# An antibody Fv against the DNA-binding domain of a LexA repressor

A lysine near the end of the target's last helix stood out in this site, surrounded in the starting model by aromatic, aliphatic, polar and acidic antibody side chains. The target was a LexA repressor DNA-binding domain-containing protein from a Bacillota bacterium. All structures and effects on binding were computed, and none was measured.

Target sequence: MITQIQVKILKTIKTYIEKKGYSPSLDELKKEIPLKSKEDLNGQMKSLEKLGCIKKQQSLARSIIITDQGKSLLKLLSN

Starting Fv: VH: QVQLVQSGAEVRKPGASTKVSCKASGYTFTSHYMHWVRQAPGQGLEWMGIINPNDGDTTYAQKLQGRVTMTRDTSTSTVYMELSSLRSEDTAVYYCARKNRGRGVIPSAMDYWGQGTLVTVSS VL: QSVLTQPSSVSGTPGQRVTISCSGSSSITFDFLLNWYQQLPGTAPKLLIYGNNKRPSGVPDRFSGSKSGTSASLAISGLQSEDEADYYCAAVDSSSSGLVFGGGTKLTVL

Predicted complex (target, then binder):
Amino acid sequence: MITQIQVKILKTIKTYIEKKGYSPSLDELKKEIPLKSKEDLNGQMKSLEKLGCIKKQQSLARSIIITDQGKSLLKLLSN
Amino acid sequence: QVQLVQSGAEVRKPGASTKVSCKASGYTFTSHYMHWVRQAPGQGLEWMGIINPNDGDTTYAQKLQGRVTMTRDTSTSTVYMELSSLRSEDTAVYYCARKNRGRGVIPSAMDYWGQGTLVTVSS
Amino acid sequence: QSVLTQPSSVSGTPGQRVTISCSGSSSITFDFLLNWYQQLPGTAPKLLIYGNNKRPSGVPDRFSGSKSGTSASLAISGLQSEDEADYYCAAVDSSSSGLVFGGGTKLTVL
Repeated sequence: MITQIQVKILKTIKTYIEKKGYSPSLDELKKEIPLKSKEDLNGQMKSLEKLGCIKKQQSLARSIIITDQGKSLLKLLSN
Repeated sequence: QVQLVQSGAEVRKPGASTKVSCKASGYTFTSHYMHWVRQAPGQGLEWMGIINPNDGDTTYAQKLQGRVTMTRDTSTSTVYMELSSLRSEDTAVYYCARKNRGRGVIPSAMDYWGQGTLVTVSS
Repeated sequence: QSVLTQPSSVSGTPGQRVTISCSGSSSITFDFLLNWYQQLPGTAPKLLIYGNNKRPSGVPDRFSGSKSGTSASLAISGLQSEDEADYYCAAVDSSSSGLVFGGGTKLTVL
């Protein structure tokens, strides 16, 4: 089940990549997302990965990509 | 006001294709995604897919993947839905429906609907 | 088959309150994204409730939406003969990345 905060995270990543041409860092995401900690953000990112909405590499900064499933859900759930 | 006007009824044979149009007026055409939904006679509503009219990006219902194509023409504010390899079970009324926009609420609703287009597939 | 389950029919008399239920699986985004549509005979569907409980402009406040646990309800108070229609719930299914409708409920006003 995808949540409102997860939709916001997906949209933030998509907007960042569209503007910059590369993935945001976790620090940059944390600034835009109203979560208490980077650990909470990491937990949401793991849930999104398990839902098949993103992929990332654990040891590589700026490695987030939005999957086709993530893009499809954003079409249904965002402006 | 917002209006979605669809093309007229069609009769097709099995194996053929049909292409239904939906002309939008009364709002900025590229500001709202457009859904297509169908309804077989005496049956419920079935979602077919969604198009972003700004860039033409689409997502289709898994059941219809490979047979449905949605396109748009921004110069005429028109979206199109084409369904190929038609079968008798594709007989339905086909609707375009505009996706809402939201502030503080996730916009997942269809706020305005076309009048519907009957497509009959018969041998 | 629909992943959103509705009763096939509901009935009431003028002035009564009726409810139409909608239940779904955990892959449905019930927390914030259930919408309701009214389809009068021979017409296109019309948005009745969005975001679980919000009414578009022009929809009377005798139509209300709510959810309780794993199910949602559309309530119609002060039932009128013109409320005789089919009613559909709809939601995003995150597992299929698609939009799904309930099977529909025929409301009869007796």

Numbering ran sequentially along each chain. Antibody residues are marked VH or VL, and unmarked residues belong to the target. The lysine, Lys75, shared its helix with Gln69, Ser72, Leu73, Leu76 and Leu77. The C-terminal Ser78 and Asn79 and the N-terminal stretch beginning at Met1 completed the site. Each round modified the baseline, the best design up to that point.

## The C-terminal helix and its margins

Round 1 combined VH K99R with VL S26F, F32R and S97H. VH Lys99 had packed on Leu76 and hydrogen-bonded to the Ser78 backbone, and VL Ser97 had contacted Leu73. VL Ser26 had grazed Met1, while VL Phe32 had no stable partner. Predicted binding was sharply reduced. The variant could not be placed reliably on the target. Larger side chains beside the helix may have crowded it, but no single replacement could be blamed.

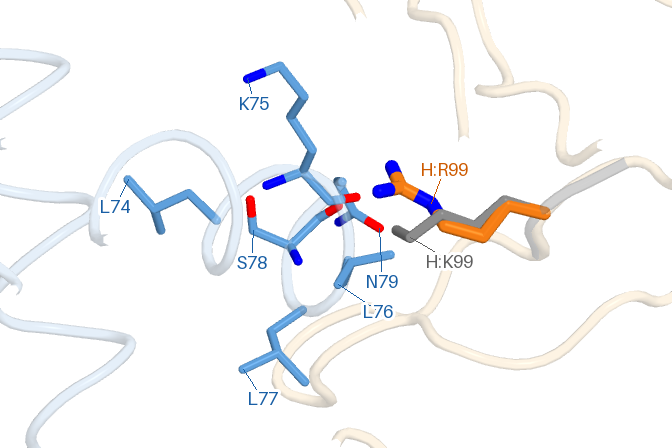
VH K99R superposed on the baseline pose near Leu76 and Ser78, with the old side chain in gray, the new one in orange and target residues in blue. Here and below, any dashes link polar atoms that lie close in one sampled model; the discussion ignores those that don't recur across predictions.

In round 2, VL F30G removed a ring with no consistent target contact, and VL S95K lengthened a CDR-L3 residue that brushed Gln69. Predicted binding was essentially unchanged, and the baseline stayed. VL Gly30 only skimmed Met1, and VL Lys95 remained marginal to Gln69. A few contacts appeared elsewhere, including VH Tyr33 with Asn79, but both replaced positions seemed peripheral.

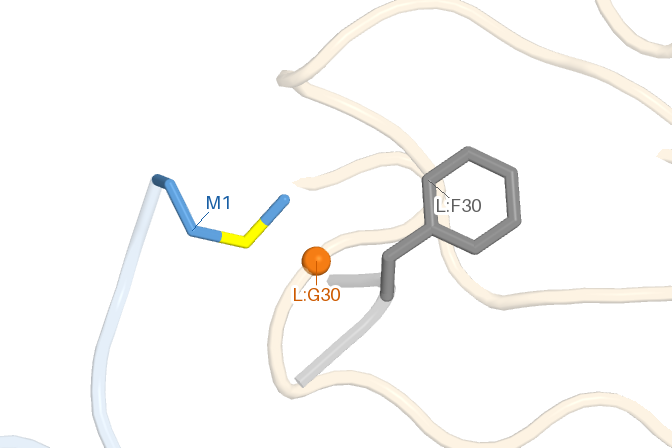
VL F30G beside Met1.

Round 3 paired VH T59K with VL S26F. VH Thr59, in CDR-H2, had hydrogen-bonded to Ser72 and Lys75, whereas VL Ser26 lay at the fringe near Met1. The modelled interaction got weaker. VH Lys59 still lay against Ser72 but made neither hydrogen bond, and VL Phe26 gained no real contact. The lost bonds and a positive charge near Lys75 were plausible causes.

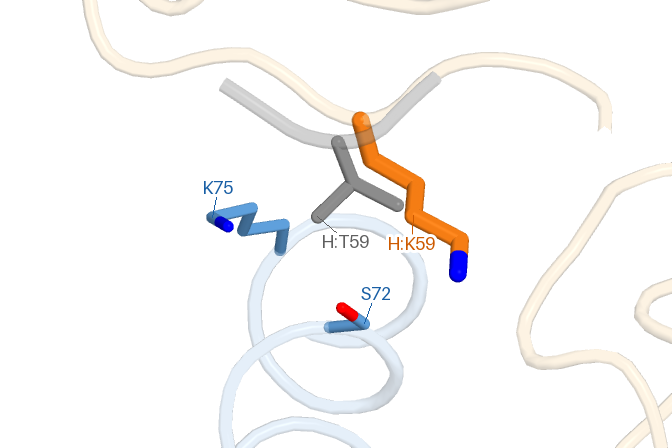
VH T59K with Ser72 and Lys75.

Round 4 introduced VH S108D, at a CDR-H3 serine lightly touching Leu76 and Leu77, and VL F32P, at the unengaged CDR-L1 phenylalanine. Predicted affinity fell. VH Asp108 packed on Leu76 and VL Pro32 on Gln4, but VH Asp57 lost its packing on Lys75 and VH Arg101 its packing on Asn79. A carboxylate against leucine may have been costly, or the proline may have reshaped its loop.

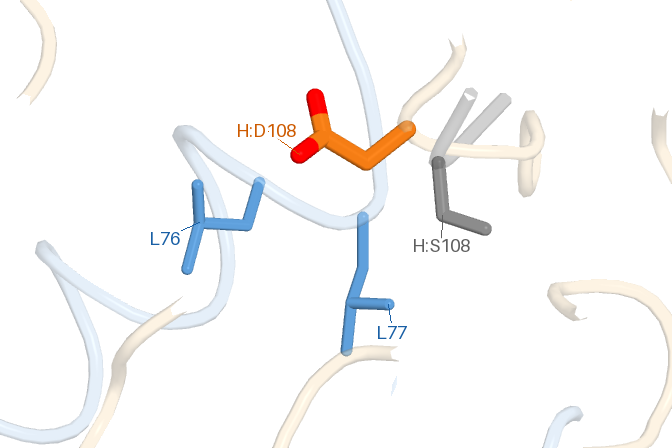
VH S108D next to Leu76 and Leu77.

Round 5 tested VL S95K again, at the edge near Gln69, together with VL S97A, whose serine had rested on Leu73. The variant was a better predicted binder and became the baseline. VL Ala97 packed on both Gln69 and Leu73, VL Lys95 stayed peripheral, and VL Ser94 lost contact with Leu73. Since VL S95K had been part of a neutral pair, the alanine was the likelier contributor, its methyl group suiting leucine better than a hydroxyl.

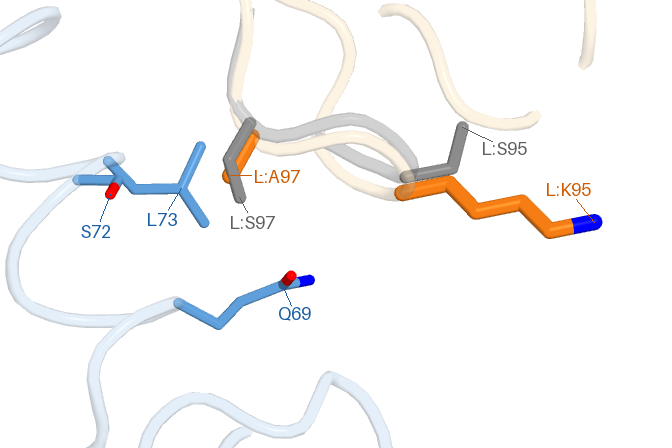
VL S97A and S95K with Gln69, Ser72 and Leu73.

## The surface around Lys75 and Leu76

Round 6 made VH I50D and G102A. VH Ile50 had packed against Lys75 and Leu76, and the backbone of VH Gly102 had hydrogen-bonded to Asn79. Predicted binding was much weaker, and no dependable complex emerged. Despite the nearby lysine, aspartate was probably a poor substitute for a hydrocarbon covering Leu76. The alanine could also have strained CDR-H3.

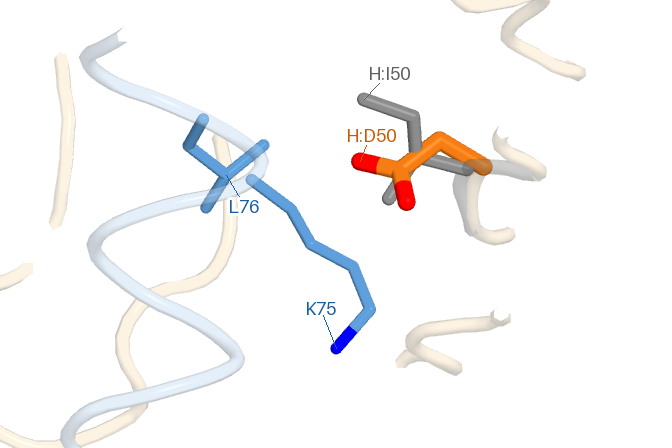
VH I50D overlaid on the baseline pose beside Lys75 and Leu76.

In round 7, VH Y33H replaced a CDR-H1 tyrosine lying on Lys75 and Asn79, and VL S26G trimmed the serine near Met1. Predicted affinity held roughly level, so neither was adopted. VH His33 kept Lys75 but not Asn79, and VL Gly26 had no regular contact. Gains elsewhere, including a hydrogen bond from the VH Thr58 backbone to Lys75, may have compensated. A smaller ring was apparently adequate against the lysine.

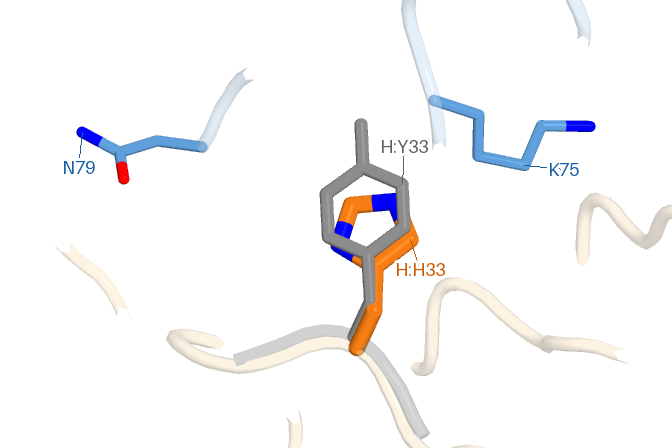
VH Y33H with Lys75 and Asn79.

Round 8 coupled VH I50A, shortening the isoleucine on Lys75 and Leu76, with VL F32L, at a position still without a firm contact. Predicted affinity fell steeply. Again the binding mode was uncertain. Alanine would be expected to leave a gap over Leu76, although an effect of the VL leucine could not be excluded.

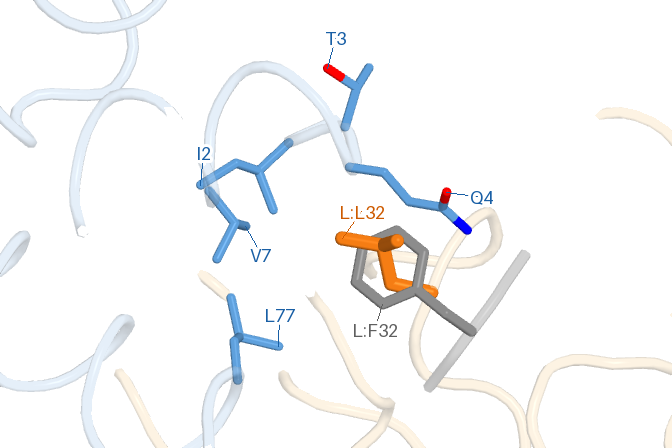
VL F32L near Ile2, Gln4, Val7 and Leu77.

## The N-terminal segment and its neighbors

Round 9 comprised VH V105L and VL F30G, S94D and G98A. VH Val105 had packed on Gln4 and Val7. VL Ser94 had contacted Met1 and hydrogen-bonded to the Ile2 backbone and, through its own backbone, to Gln69. VL Gly98 had just reached Leu76, and VL Phe30 had no steady partner. Predicted binding was improved, and all four replacements entered the baseline.

VL Asp94 kept both hydrogen bonds and packed on Met1, Ile2 and Leu73. Nearby, VL Asp31 gained packing on Thr3 and a hydrogen bond to the Gln4 backbone. VH Leu105 retained only Val7, VL Gly30 and Ala98 made little or no contact, and VH Ser108 lost its packing on Leu76. Carboxylates suit the exposed backbone NH groups at the start of a helix, which may explain the gain, though no replacement was isolated.

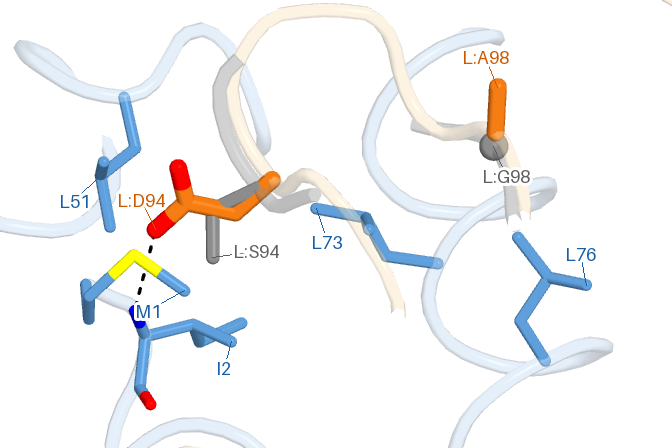
VL S94D and G98A with Met1, Ile2, Leu73 and Leu76.

Round 10 brought together VH I50L, T59V and G104V with VL F32L. VH Ile50 had covered Lys75 and Leu76, and VH Thr59 had bonded to Ser72 and Lys75. VH Gly104 had grazed Gln4, and VL Phe32 had by then settled on Met1. This was a far poorer predicted binder. VH Leu50 kept only Leu76, and VH Val59 preserved packing but lacked the hydroxyl for either bond. VH Val104 made only glancing contacts, while VL Leu32 reached Ile2 and Leu77. The losses around Lys75 offered the simplest explanation.

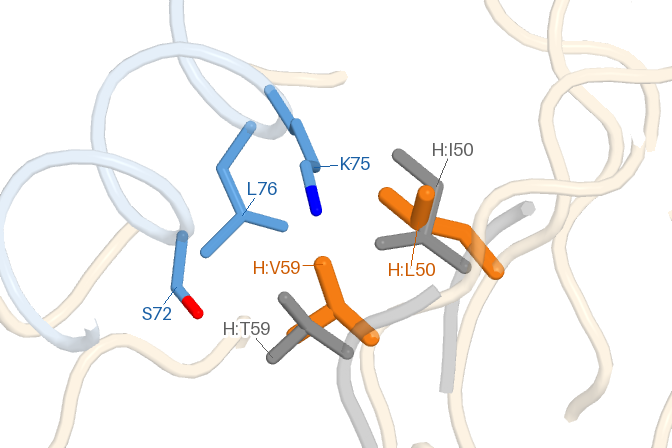
VH T59V and I50L with Ser72, Lys75 and Leu76.

Round 11 applied VH Y33P, G104S and L105Q with the reversion VL D94S. VH Tyr33 had contacted Lys75 and Asn79, VH Leu105 had packed on Val7, and VH Gly104 had brushed Gln4. VL Asp94 had engaged Met1, Ile2, Gln69 and Leu73. The modelled interaction got much weaker. VH Pro33 and Gln105 had no lasting contacts, and VH Ser104 remained marginal. VL Ser94 gave up Met1, Leu73 and the hydrogen bond to Ile2. Losses at both ends of the site probably added up.

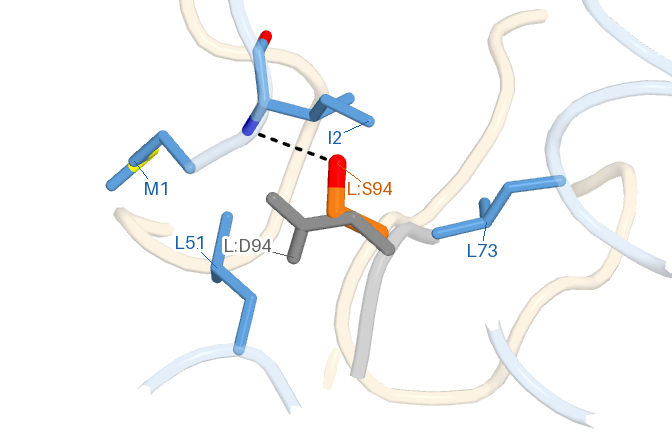
VL D94S beside Met1, Ile2 and Leu73.

In round 12, VH L105I altered the leucine on Val7, and VL T29D changed a threonine at the margin of Met1. Predicted binding stayed about the same, and the baseline was kept. VH Ile105 disengaged and VL Asp31 lost its bond to Gln4, while VL Asp29 packed on Met1. These changes may have offset one another, or the Val7 contact mattered little.

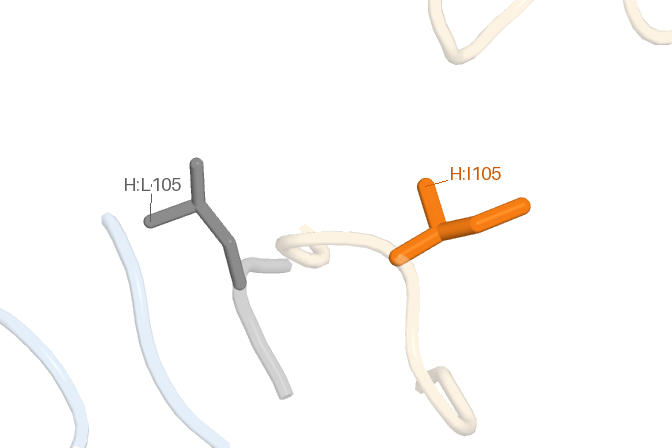
VH L105I, with the baseline superposed on the variant's pose and no target residue near enough to show.

## The VH loops from Lys75 to Leu77

Round 13 joined VH Y33H to VH D57Y. VH Tyr33 had lain on Lys75 and Asn79, and VH Asp57 had formed a salt bridge with Lys75. Predicted binding was greatly reduced, with no trustworthy pose. Because VH Y33H had been tolerated in round 7, suspicion fell on VH D57Y, which exchanged the lysine's counter-charge for a bulky ring.

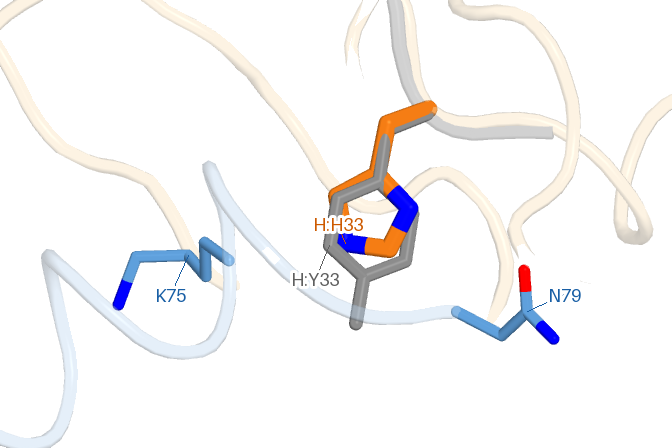
VH Y33H placed on the baseline pose near Lys75 and Asn79.

Round 14 examined VH T59N, R101K, L105M and I106L. Besides the bonds of VH Thr59 to Ser72 and Lys75, the original residues had provided packing from VH Arg101 to Asn79, VH Leu105 to Val7 and VH Ile106 to Leu77. Predicted affinity fell substantially. VH Asn59 bonded only to Ser72, and VH Lys101 and Met105 scarcely touched the target. VH Leu106 spread across Gln4, Val7 and Leu77, but the other losses apparently outweighed any benefit.

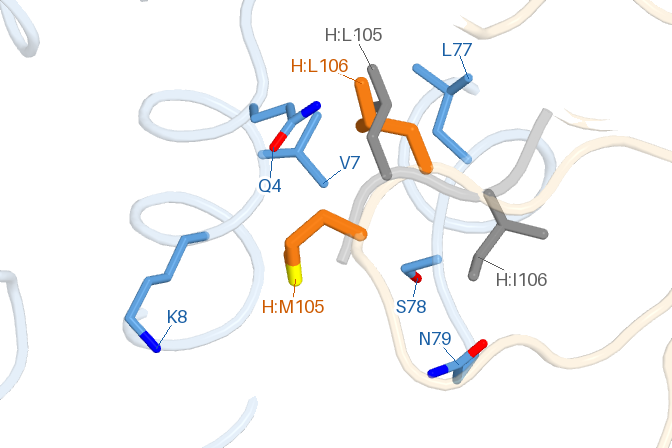
VH I106L and L105M with Gln4, Val7, Leu77 and Asn79.

Round 15 paired VH I106L, at the isoleucine on Leu77, with VL F32I, at the phenylalanine on Met1. Predicted binding was stronger, and both replacements were carried forward. VH Leu106 again spanned Gln4, Val7 and Leu77, while VL Ile32 shifted onto Leu77. Aliphatic side chains from both chains thus met on one leucine, plausibly burying it more fully. Their separate contributions were not resolved.

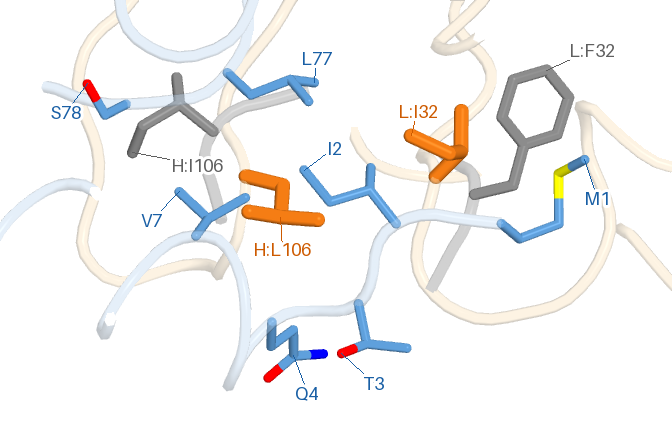
VH I106L and VL F32I with Met1, Gln4, Val7 and Leu77.

Round 16 combined VH T59N, at the threonine bonded to Ser72 and Lys75, with VH L106I, reverting the leucine on Gln4, Val7 and Leu77. The variant was a poorer predicted binder. VH Ile106 touched the same residues as the leucine, so its contacts did not explain the decline. VH Asn59 packed on Ser72 and Lys75 but bonded only to Ser72, making the missing bond to Lys75 a likely factor.

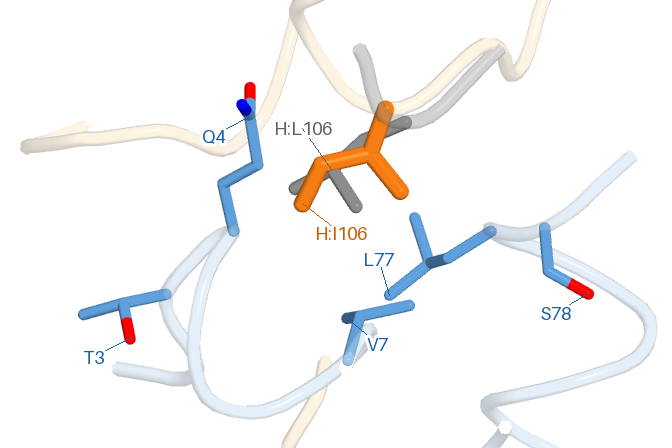
VH L106I near Gln4, Val7 and Leu77.

## The resulting interface

The round 15 design was the best overall, with a confidently modelled interface and much stronger predicted binding than the start. It carried VH V105L and I106L, and VL F30G, F32I, S94D, S95K, S97A and G98A.

Final Fv: VH: QVQLVQSGAEVRKPGASTKVSCKASGYTFTSHYMHWVRQAPGQGLEWMGIINPNDGDTTYAQKLQGRVTMTRDTSTSTVYMELSSLRSEDTAVYYCARKNRGRGLLPSAMDYWGQGTLVTVSS VL: QSVLTQPSSVSGTPGQRVTISCSGSSSITGDILLNWYQQLPGTAPKLLIYGNNKRPSGVPDRFSGSKSGTSASLAISGLQSEDEADYYCAAVDDKSAALVFGGGTKLTVL

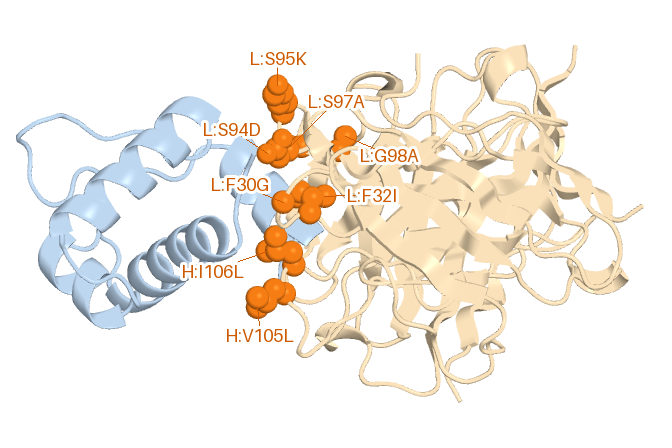
The whole final complex, with the target in pale blue, the Fv in pale orange and side chains differing from the start as orange spheres.

## What the target wants from a binder

Around Lys75 and Leu76, the predictions favored the starting chemistry: an acid at VH 57, a ring at VH 33, isoleucine at VH 50 and threonine at VH 59, bridging Ser72 and Lys75. Every variant replacing VH Ile50 or Thr59 had weaker predicted binding, even with similar side chains, although each carried other changes too. VH Trp47, Lys99 and VL Val92 completed the packing on Leu76, while VH Arg101 and Gly102 held Asn79.

The models also favored aliphatic contacts on the other leucines, with VH Leu106 and VL Ile32 on Leu77 and a small VL Ala97 on Leu73. At the N-terminal end, they favored aspartates at VL 94 and 31, bonded to the backbones of Ile2 and Gln4. VL 30 and 95 appeared permissive. The changes to avoid, as inferred from combined replacements, were removing the charge or hydrogen-bond partners of Lys75, placing acids against Leu76, and putting proline at VH 33 or VL 32.